Biochemist: The target is the mRNA interferase YafQ from Bacteroidota: MFEVVFTGTFKKDYKRCIKHRLGISALDELIKQLEKTGTVPRTNKPHLLSGNLSGYWECHVKPDWLLIWLKDETNKVITLVGTGTHFDLFR

The starting nanobody is: QLQLVESGGGLVQAGGSMRLSCAASGTIANWAIGWHRQAPGKQRELVAKILFDIPEYDDSVKGRFTISRDNTKNTVYLQMNSLKVEDTAVYYCAAARGLGSPPAYWGQGTQVTVSS

Predicted complex (target, then binder):
Amino acid sequence: MFEVVFTGTFKKDYKRCIKHRLGISALDELIKQLEKTGTVPRTNKPHLLSGNLSGYWECHVKPDWLLIWLKDETNKVITLVGTGTHFDLFR
Amino acid sequence: QLQLVESGGGLVQAGGSMRLSCAASGTIANWAIGWHRQAPGKQRELVAKILFDIPEYDDSVKGRFTISRDNTKNTVYLQMNSLKVEDTAVYYCAAARGLGSPPAYWGQGTQVTVSS
Repeated sequence: MFEVVFTGTFKKDYKRCIKHRLGISALDELIKQLEKTGTVPRTNKPHLLSGNLSGYWECHVKPDWLLIWLKDETNKVITLVGTGTHFDLFR
Repeated sequence: QLQLVESGGGLVQAGGSMRLSCAASGTIANWAIGWHRQAPGKQRELVAKILFDIPEYDDSVKGRFTISRDNTKNTVYLQMNSLKVEDTAVYYCAAARGLGSPPAYWGQGTQVTVSS
């Protein structure tokens, strides 16, 4: 199992998703799987980011809804850093 | 494993106020903690829940009930004002992994009785 750390930025993003009624159950399920196994299903298209976000993981909660995390495999820690649309995350 | 214990219930006159407490056996900082209630002959229903600083309320209690949390005490509170006879129920504390998730853990409940 992994410890899940919620950043302040992620908490703000989560609140925005609630306000916009983005079907938060889908996100909650992925967070549960990250805690359990450190991964998400292949259908959510998990991949490593490049550039200034090199080392960060990203997946699709829904086609235009992203989840971004850091994974520390050695210490079994998942740090949730952001969620939302591409525009909201990278504005 | 998270254990939840409710307290603060009792008898109160209509129009009165009461505060319920839900004490957790461990950290609740990343848990969605909620209050559900069950009146005689009815199904258990959500009253309020909170994750981080994000509260959500059933429409029947908006403006009358306030949910809050104190993470240093691992405790969640439900302040119930302007109580009505129809608020009479057993109130259960519950913990879920997110605001959109079903509860994973339940307390044993505390009785709230509102008399006219």

All structures and binding changes here are computed predictions, unconfirmed by measurement.

Numbering each chain sequentially, what happens with asparagine in place of the binder's Gly100?

Structural biologist: It is predicted to bind more weakly. This CDR3 glycine makes backbone hydrogen bonds to the target's Ser25 and Asp28. A side chain may crowd that approach, but the variant has no reliable pose.

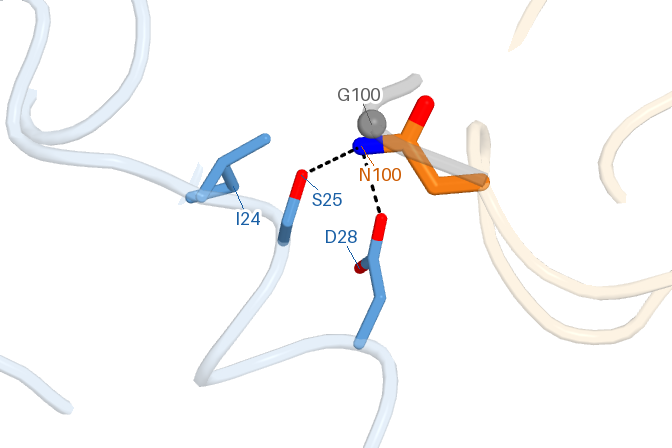
Asparagine (orange) in place of Gly100 (gray), with target Ile24, Ser25 and Asp28 (blue). Here and below, any dashes link polar atoms that lie close in one sampled model; the text goes by what most predictions agree on, which may be fewer bonds.

Biochemist: And aspartate in place of Ser101?

Structural biologist: That is predicted to impair binding. Serine hydrogen-bonds to the target's Asp28. The new pose is uncertain, but neighboring carboxylates would probably repel.

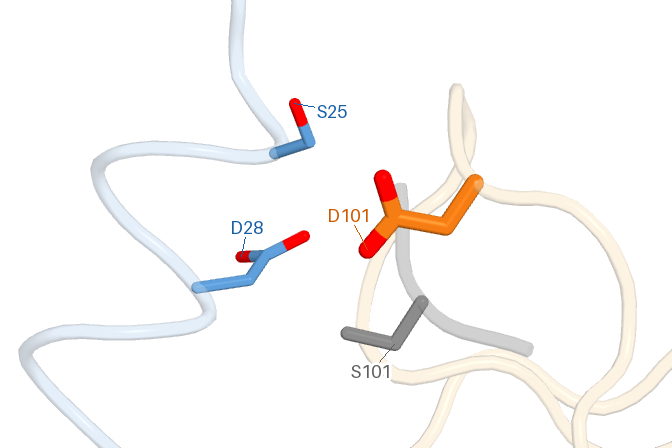
Aspartate in place of Ser101, with target Ser25 and Asp28.

Biochemist: Glutamine in place of Glu56, in CDR2?

Structural biologist: It is predicted to bind much more tightly and becomes the parent, the design that swaps build on. Both residues only graze the target's Ile18, so contacts don't explain the gain. Removing a negative charge may help.

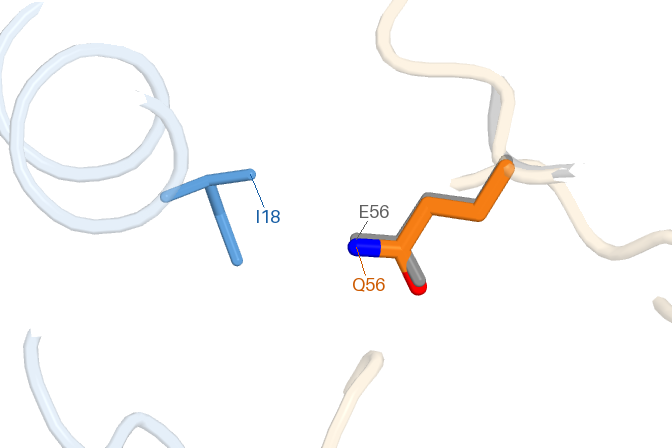
Glutamine in place of Glu56, with target Ile18.

Biochemist: What about glycine in place of Leu51, with isoleucine in place of Leu99?

Structural biologist: The pair is predicted to impair binding severely. Both leucines rest against the target's Tyr14, so lost hydrophobic packing is plausible. There is no dependable pose, and this step cannot separate the swaps.

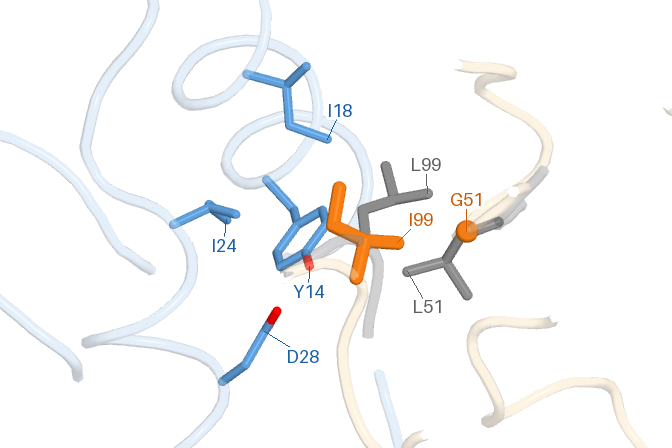
Glycine in place of Leu51 and isoleucine in place of Leu99, with target Tyr14 and Ile18.

Biochemist: Just glycine in place of Leu99?

Structural biologist: That is predicted to bind far more weakly. Leucine covers the target's Tyr14 and Ile18, with backbone hydrogen bonds to Tyr14 and Asp28. Glycine presumably gives up that cover and loosens the loop, though its placement is unclear.

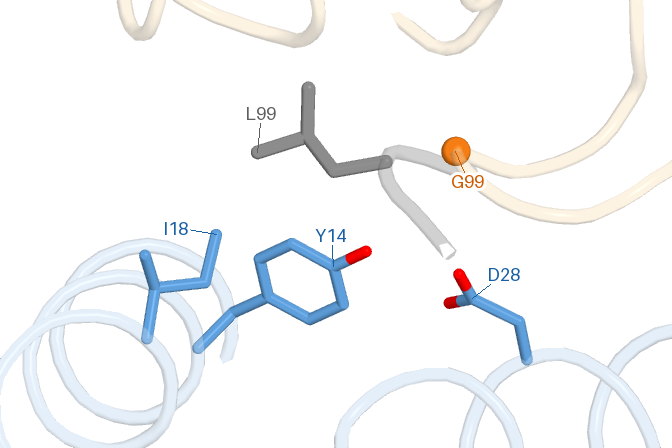
Glycine in place of Leu99, with target Tyr14, Ile18 and Asp28.

Biochemist: Tyrosine in place of Gln56, plus glutamine in place of Arg97?

Structural biologist: Together they are predicted to impair binding greatly, and no trustworthy pose emerges. Neutral glutamine cannot keep arginine's salt bridge to the target's Glu35, but the bulky tyrosine could also contribute.

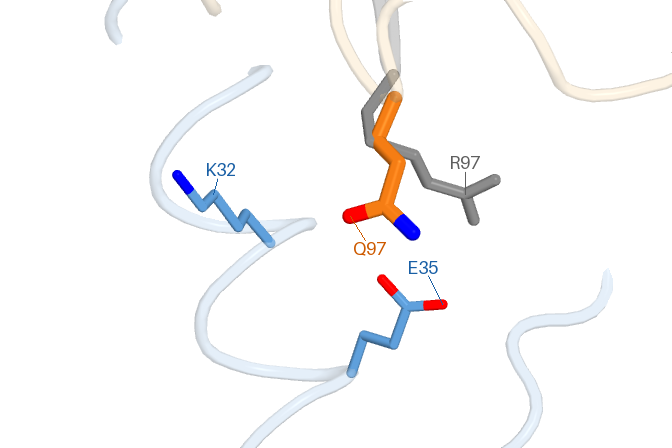
Glutamine in place of Arg97, overlaid on the parent's pose, with target Lys32 and Glu35.

Biochemist: How does tyrosine in place of Phe52 fare?

Structural biologist: It is predicted to bind much more weakly. This CDR2 phenylalanine nestles against the target's Phe6, Lys11 and Tyr14. Burying a hydroxyl there may be costly, although the variant's geometry is unresolved.

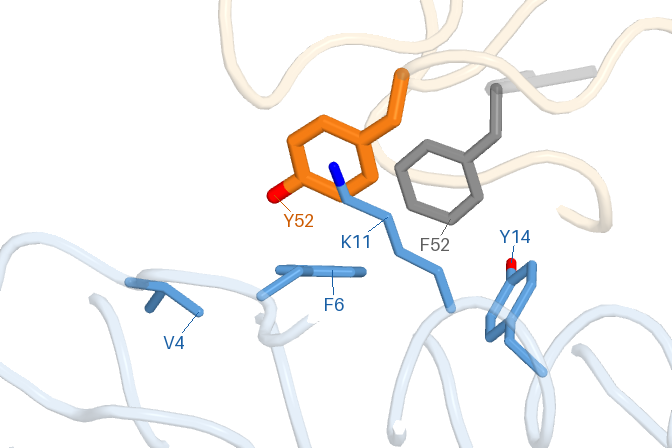
Tyrosine in place of Phe52, with target Val4, Phe6, Lys11 and Tyr14.

Biochemist: Leucine in place of Ile54, and valine in place of Gln56?

Structural biologist: This step is predicted to impair binding sharply. Residue 54 keeps the target's Lys15 but loses Tyr14, while valine makes no lasting contact. Either swap could be responsible.

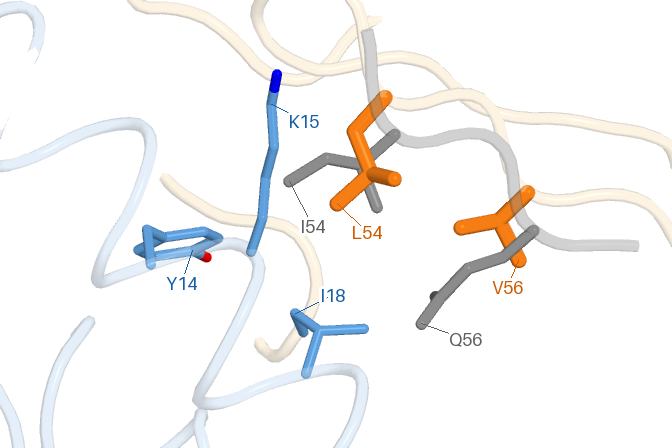
Leucine in place of Ile54 and valine in place of Gln56, with target Tyr14, Lys15 and Ile18.

Biochemist: And tyrosine in place of Arg97?

Structural biologist: The variant is predicted to bind far more weakly. Tyrosine lies against the target's Lys32 and Glu35, and binder Asn30 gains a hydrogen bond to the backbone of target Val4. Apparently neither makes up for the lost salt bridge.

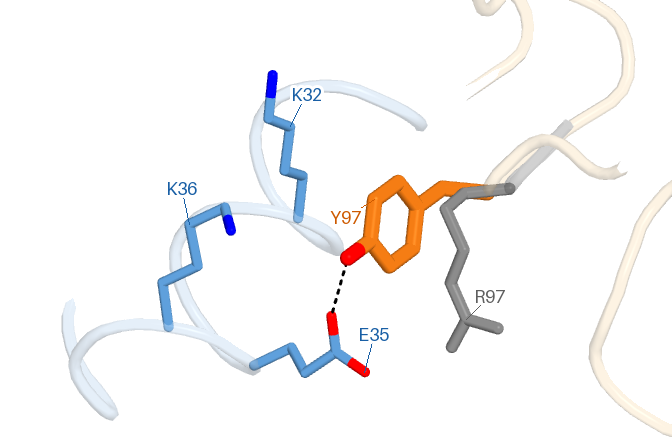
Tyrosine in place of Arg97, with target Lys32, Glu35 and Lys36.

Biochemist: Glutamine in place of Phe52, with aspartate in place of Ile54?

Structural biologist: They are predicted to impair binding heavily. The parent's residues cover the target's Phe6, Lys11, Tyr14 and Lys15. Polar replacements probably suit those rings and lysine stems poorly, but the pose is too uncertain to tell.

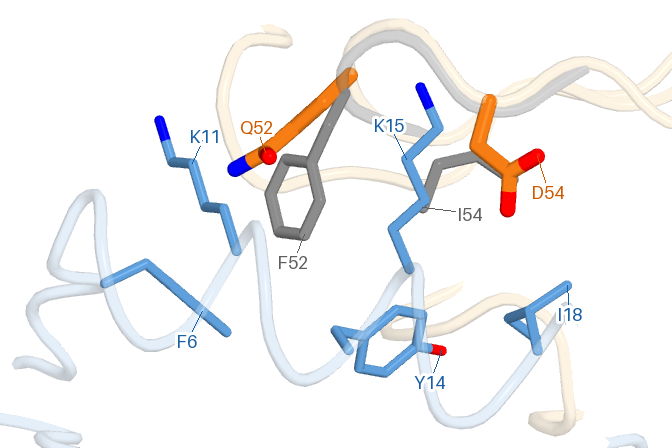
Glutamine in place of Phe52 and aspartate in place of Ile54, overlaid on the parent's pose, with target Phe6, Lys11, Tyr14 and Lys15.

Biochemist: Tryptophan in place of Phe52?

Structural biologist: It is predicted to improve binding greatly and is carried forward. Tryptophan keeps the target's Phe6, Lys11 and Tyr14 and also reaches Phe10. The larger ring system seems to fill this aromatic patch better.

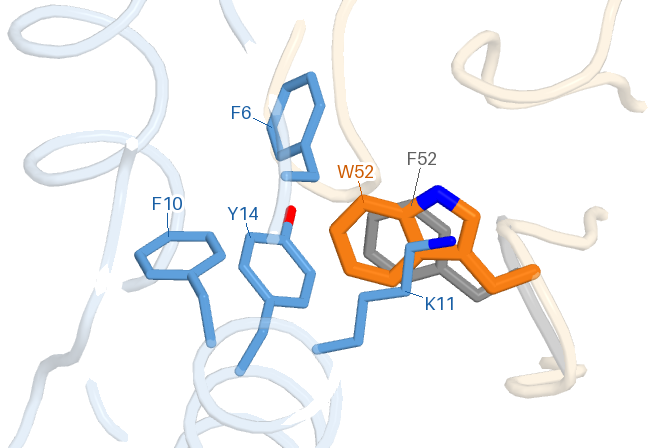
Tryptophan in place of Phe52, with target Phe6, Phe10, Lys11 and Tyr14.

Biochemist: What about lysine in place of Gly100?

Structural biologist: That is predicted to bind much more weakly than the new parent. No convincing pose results, but a long side chain may disrupt the backbone hydrogen bond to the target's Asp28.

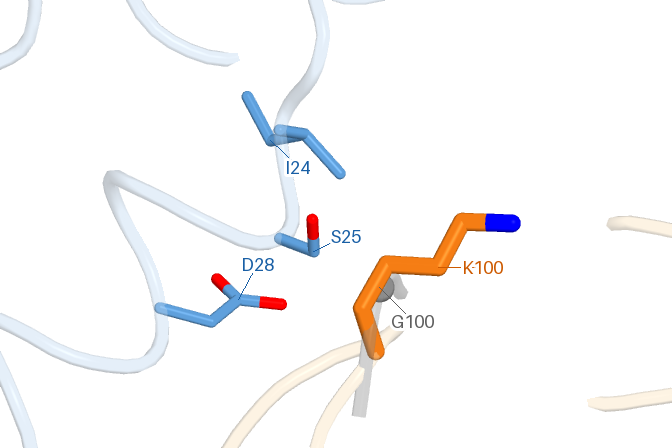
Lysine in place of Gly100, with target Ile24, Ser25 and Asp28.

Biochemist: Asparagine in place of Asp53, in CDR2?

Structural biologist: Predicted binding is essentially unchanged, so the parent stays. A salt bridge to the target's Lys15 becomes a glancing contact, suggesting the charge is dispensable.

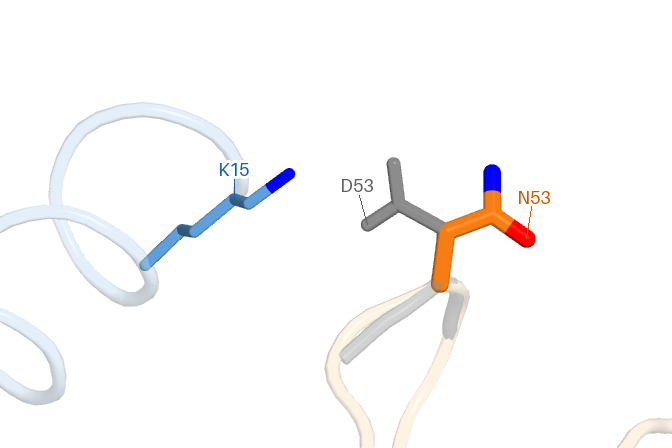
Asparagine in place of Asp53, with target Lys15.

Biochemist: Leucine in place of both Gly98 and Ser101?

Structural biologist: The pair is predicted to improve binding and joins the parent. Where glycine only brushes the target's Tyr14 and Asp28, Leu98 meets Phe6, Asp28 and Ile31. Leu101 trades hydrogen bonds to target Asp28 for packing along Asp28, Glu29 and Lys32. Binder Arg97 also gains target Phe6, while binder Leu99 loses its backbone bond to Asp28. Added burial probably outweighs the lost bonds, though neither swap can be credited alone.

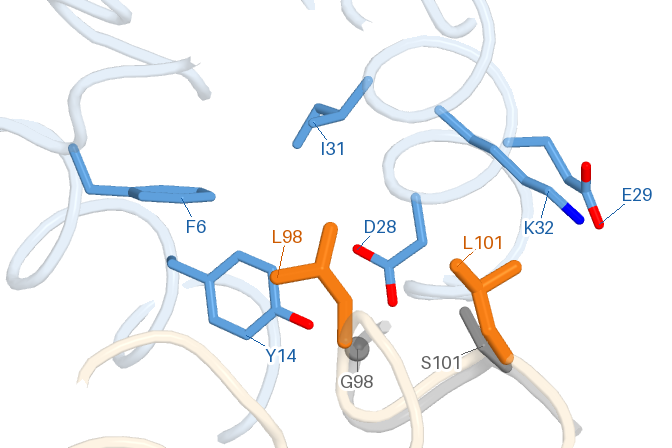
Leucine in place of Gly98 and Ser101, with target Phe6, Asp28, Glu29, Ile31 and Lys32.

Biochemist: Valine in place of Ile54, with isoleucine in place of Leu99?

Structural biologist: This variant is predicted to bind more weakly. Ile99 preserves leucine's contacts, but the shorter valine loses the target's Tyr14 and Ile18. Binder Trp52 loses target Phe10, although Arg97 adds packing against target Glu35. Thinner CDR2 packing is a plausible cause, but neither swap is isolated.

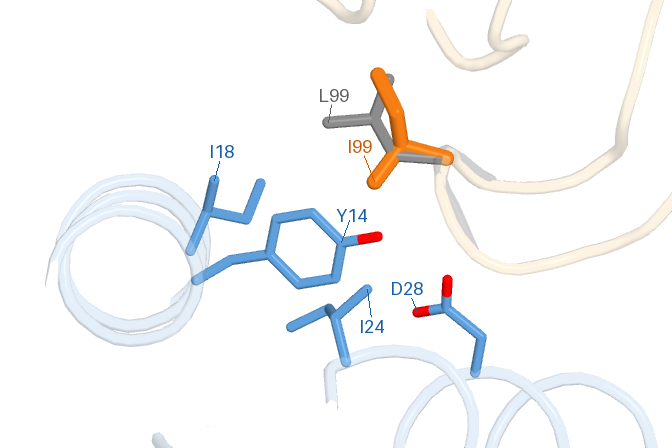
Isoleucine in place of Leu99, with target Tyr14, Ile18, Ile24 and Asp28.

Biochemist: And isoleucine in place of Asp53?

Structural biologist: It is predicted to impair binding severely. Contact with the target's Lys15 disappears, and binder Leu101 loses target Lys32. Since asparagine is tolerated, the trouble is probably isoleucine's greasy, branched side chain more than the missing charge.

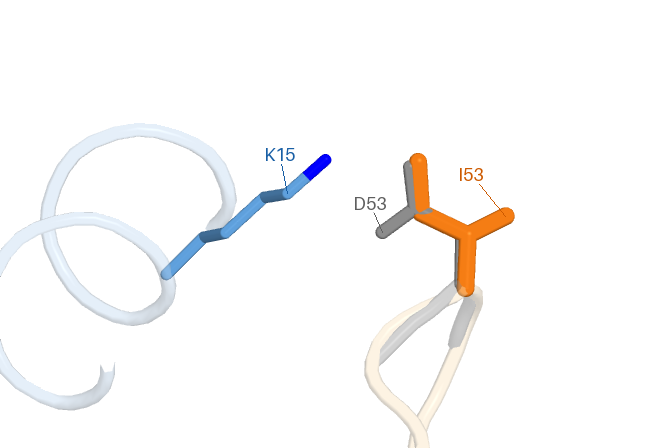
Isoleucine in place of Asp53, with target Lys15.

Biochemist: Tyrosine in place of Gly100?

Structural biologist: That is predicted to bind more weakly. Tyrosine lies against the target's Ile18, Ile24 and Ser25, keeping the backbone bond to Asp28 but losing the one to Ser25. Binder Arg97 adds packing against target Glu35, yet Leu99 loses target Ile18, so the ring may displace useful contacts.

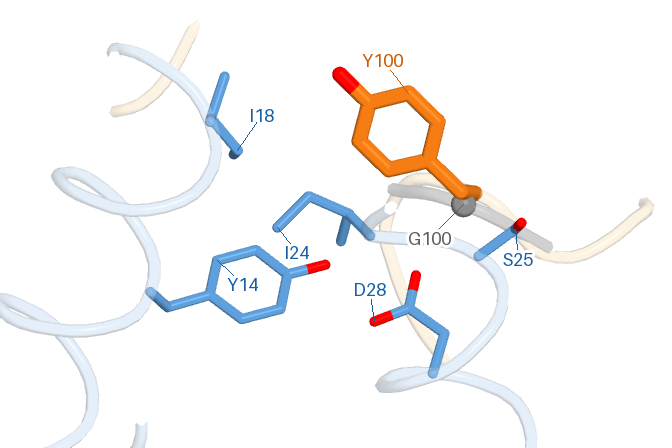
Tyrosine in place of Gly100, with target Ile18, Ile24, Ser25 and Asp28.

Biochemist: Leucine in place of Asn30, in CDR1?

Structural biologist: The swap is predicted to impair binding greatly. Asparagine rests on the target's Phe6, whereas leucine finds no stable partner. Binder Trp52 and Arg97 lose target Phe10 and Phe6, respectively. Binder Gln56 gains packing against target Ile18, but binder Lys62 nears the like-charged target Arg21. This suggests the whole nanobody shifts.

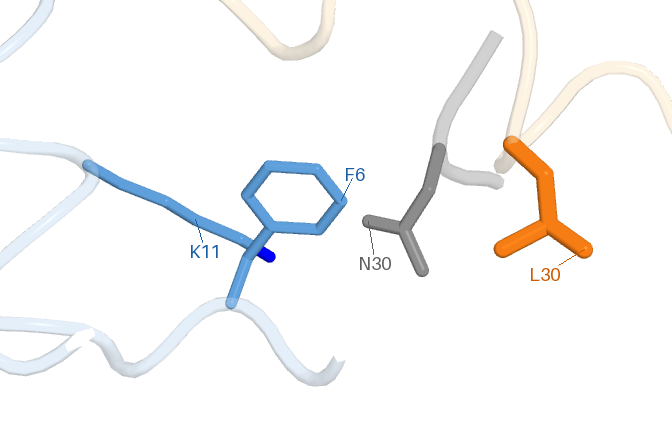
Leucine in place of Asn30, with target Phe6 and Lys11.

Biochemist: Methionine in place of Leu98?

Structural biologist: It is predicted to bind about equally well, so leucine stays. Methionine keeps the target's Phe6 and Asp28 and exchanges Ile31 for Tyr14, while binder Arg97 adds packing against target Glu35. Either hydrophobic chain seems to fit.

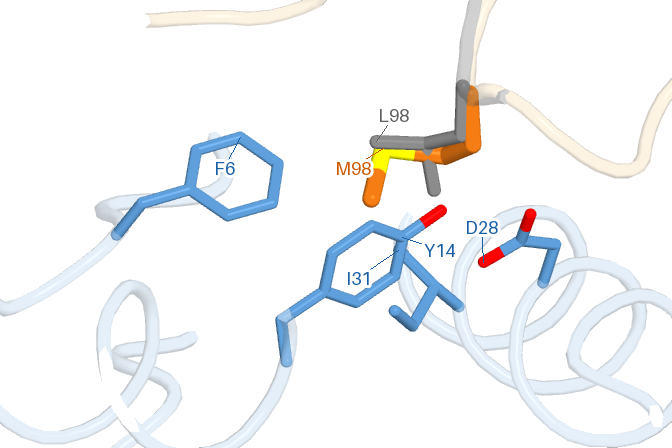
Methionine in place of Leu98, with target Phe6, Tyr14, Asp28 and Ile31.

Biochemist: Which design ranks best overall?

Structural biologist: The one carrying Trp52, Gln56, Leu98 and Leu101, predicted to bind much more tightly than the start: QLQLVESGGGLVQAGGSMRLSCAASGTIANWAIGWHRQAPGKQRELVAKILWDIPQYDDSVKGRFTISRDNTKNTVYLQMNSLKVEDTAVYYCAAARLLGLPPAYWGQGTQVTVSS

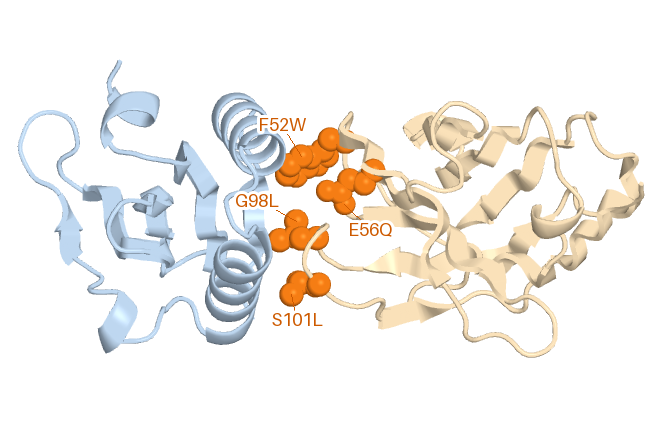
The final complex, with the target pale blue, the binder pale orange and side chains that differ from the start as orange spheres.

Biochemist: So what does this target want from a binder?

Structural biologist: The predictions favor hydrophobic cover over the target's strand residue Phe6 and helical residues Phe10, Tyr14 and Ile18. On the binder, that means tryptophan at 52, supported by Leu51, Ile54 and Leu99. Leucine or methionine at 98, together with Leu101, extends the packing to the target helix around Asp28.

They also favor the binder's Arg97 for its salt bridge to target Glu35, glycine at 100 for backbone hydrogen bonding, asparagine at 30, a small polar residue at 53, and glutamine over glutamate at 56. They disfavor tyrosine at 52 or 97, aspartate at 101, side chains at 100, glycine at 99, and branched hydrophobic residues at 30 or 53.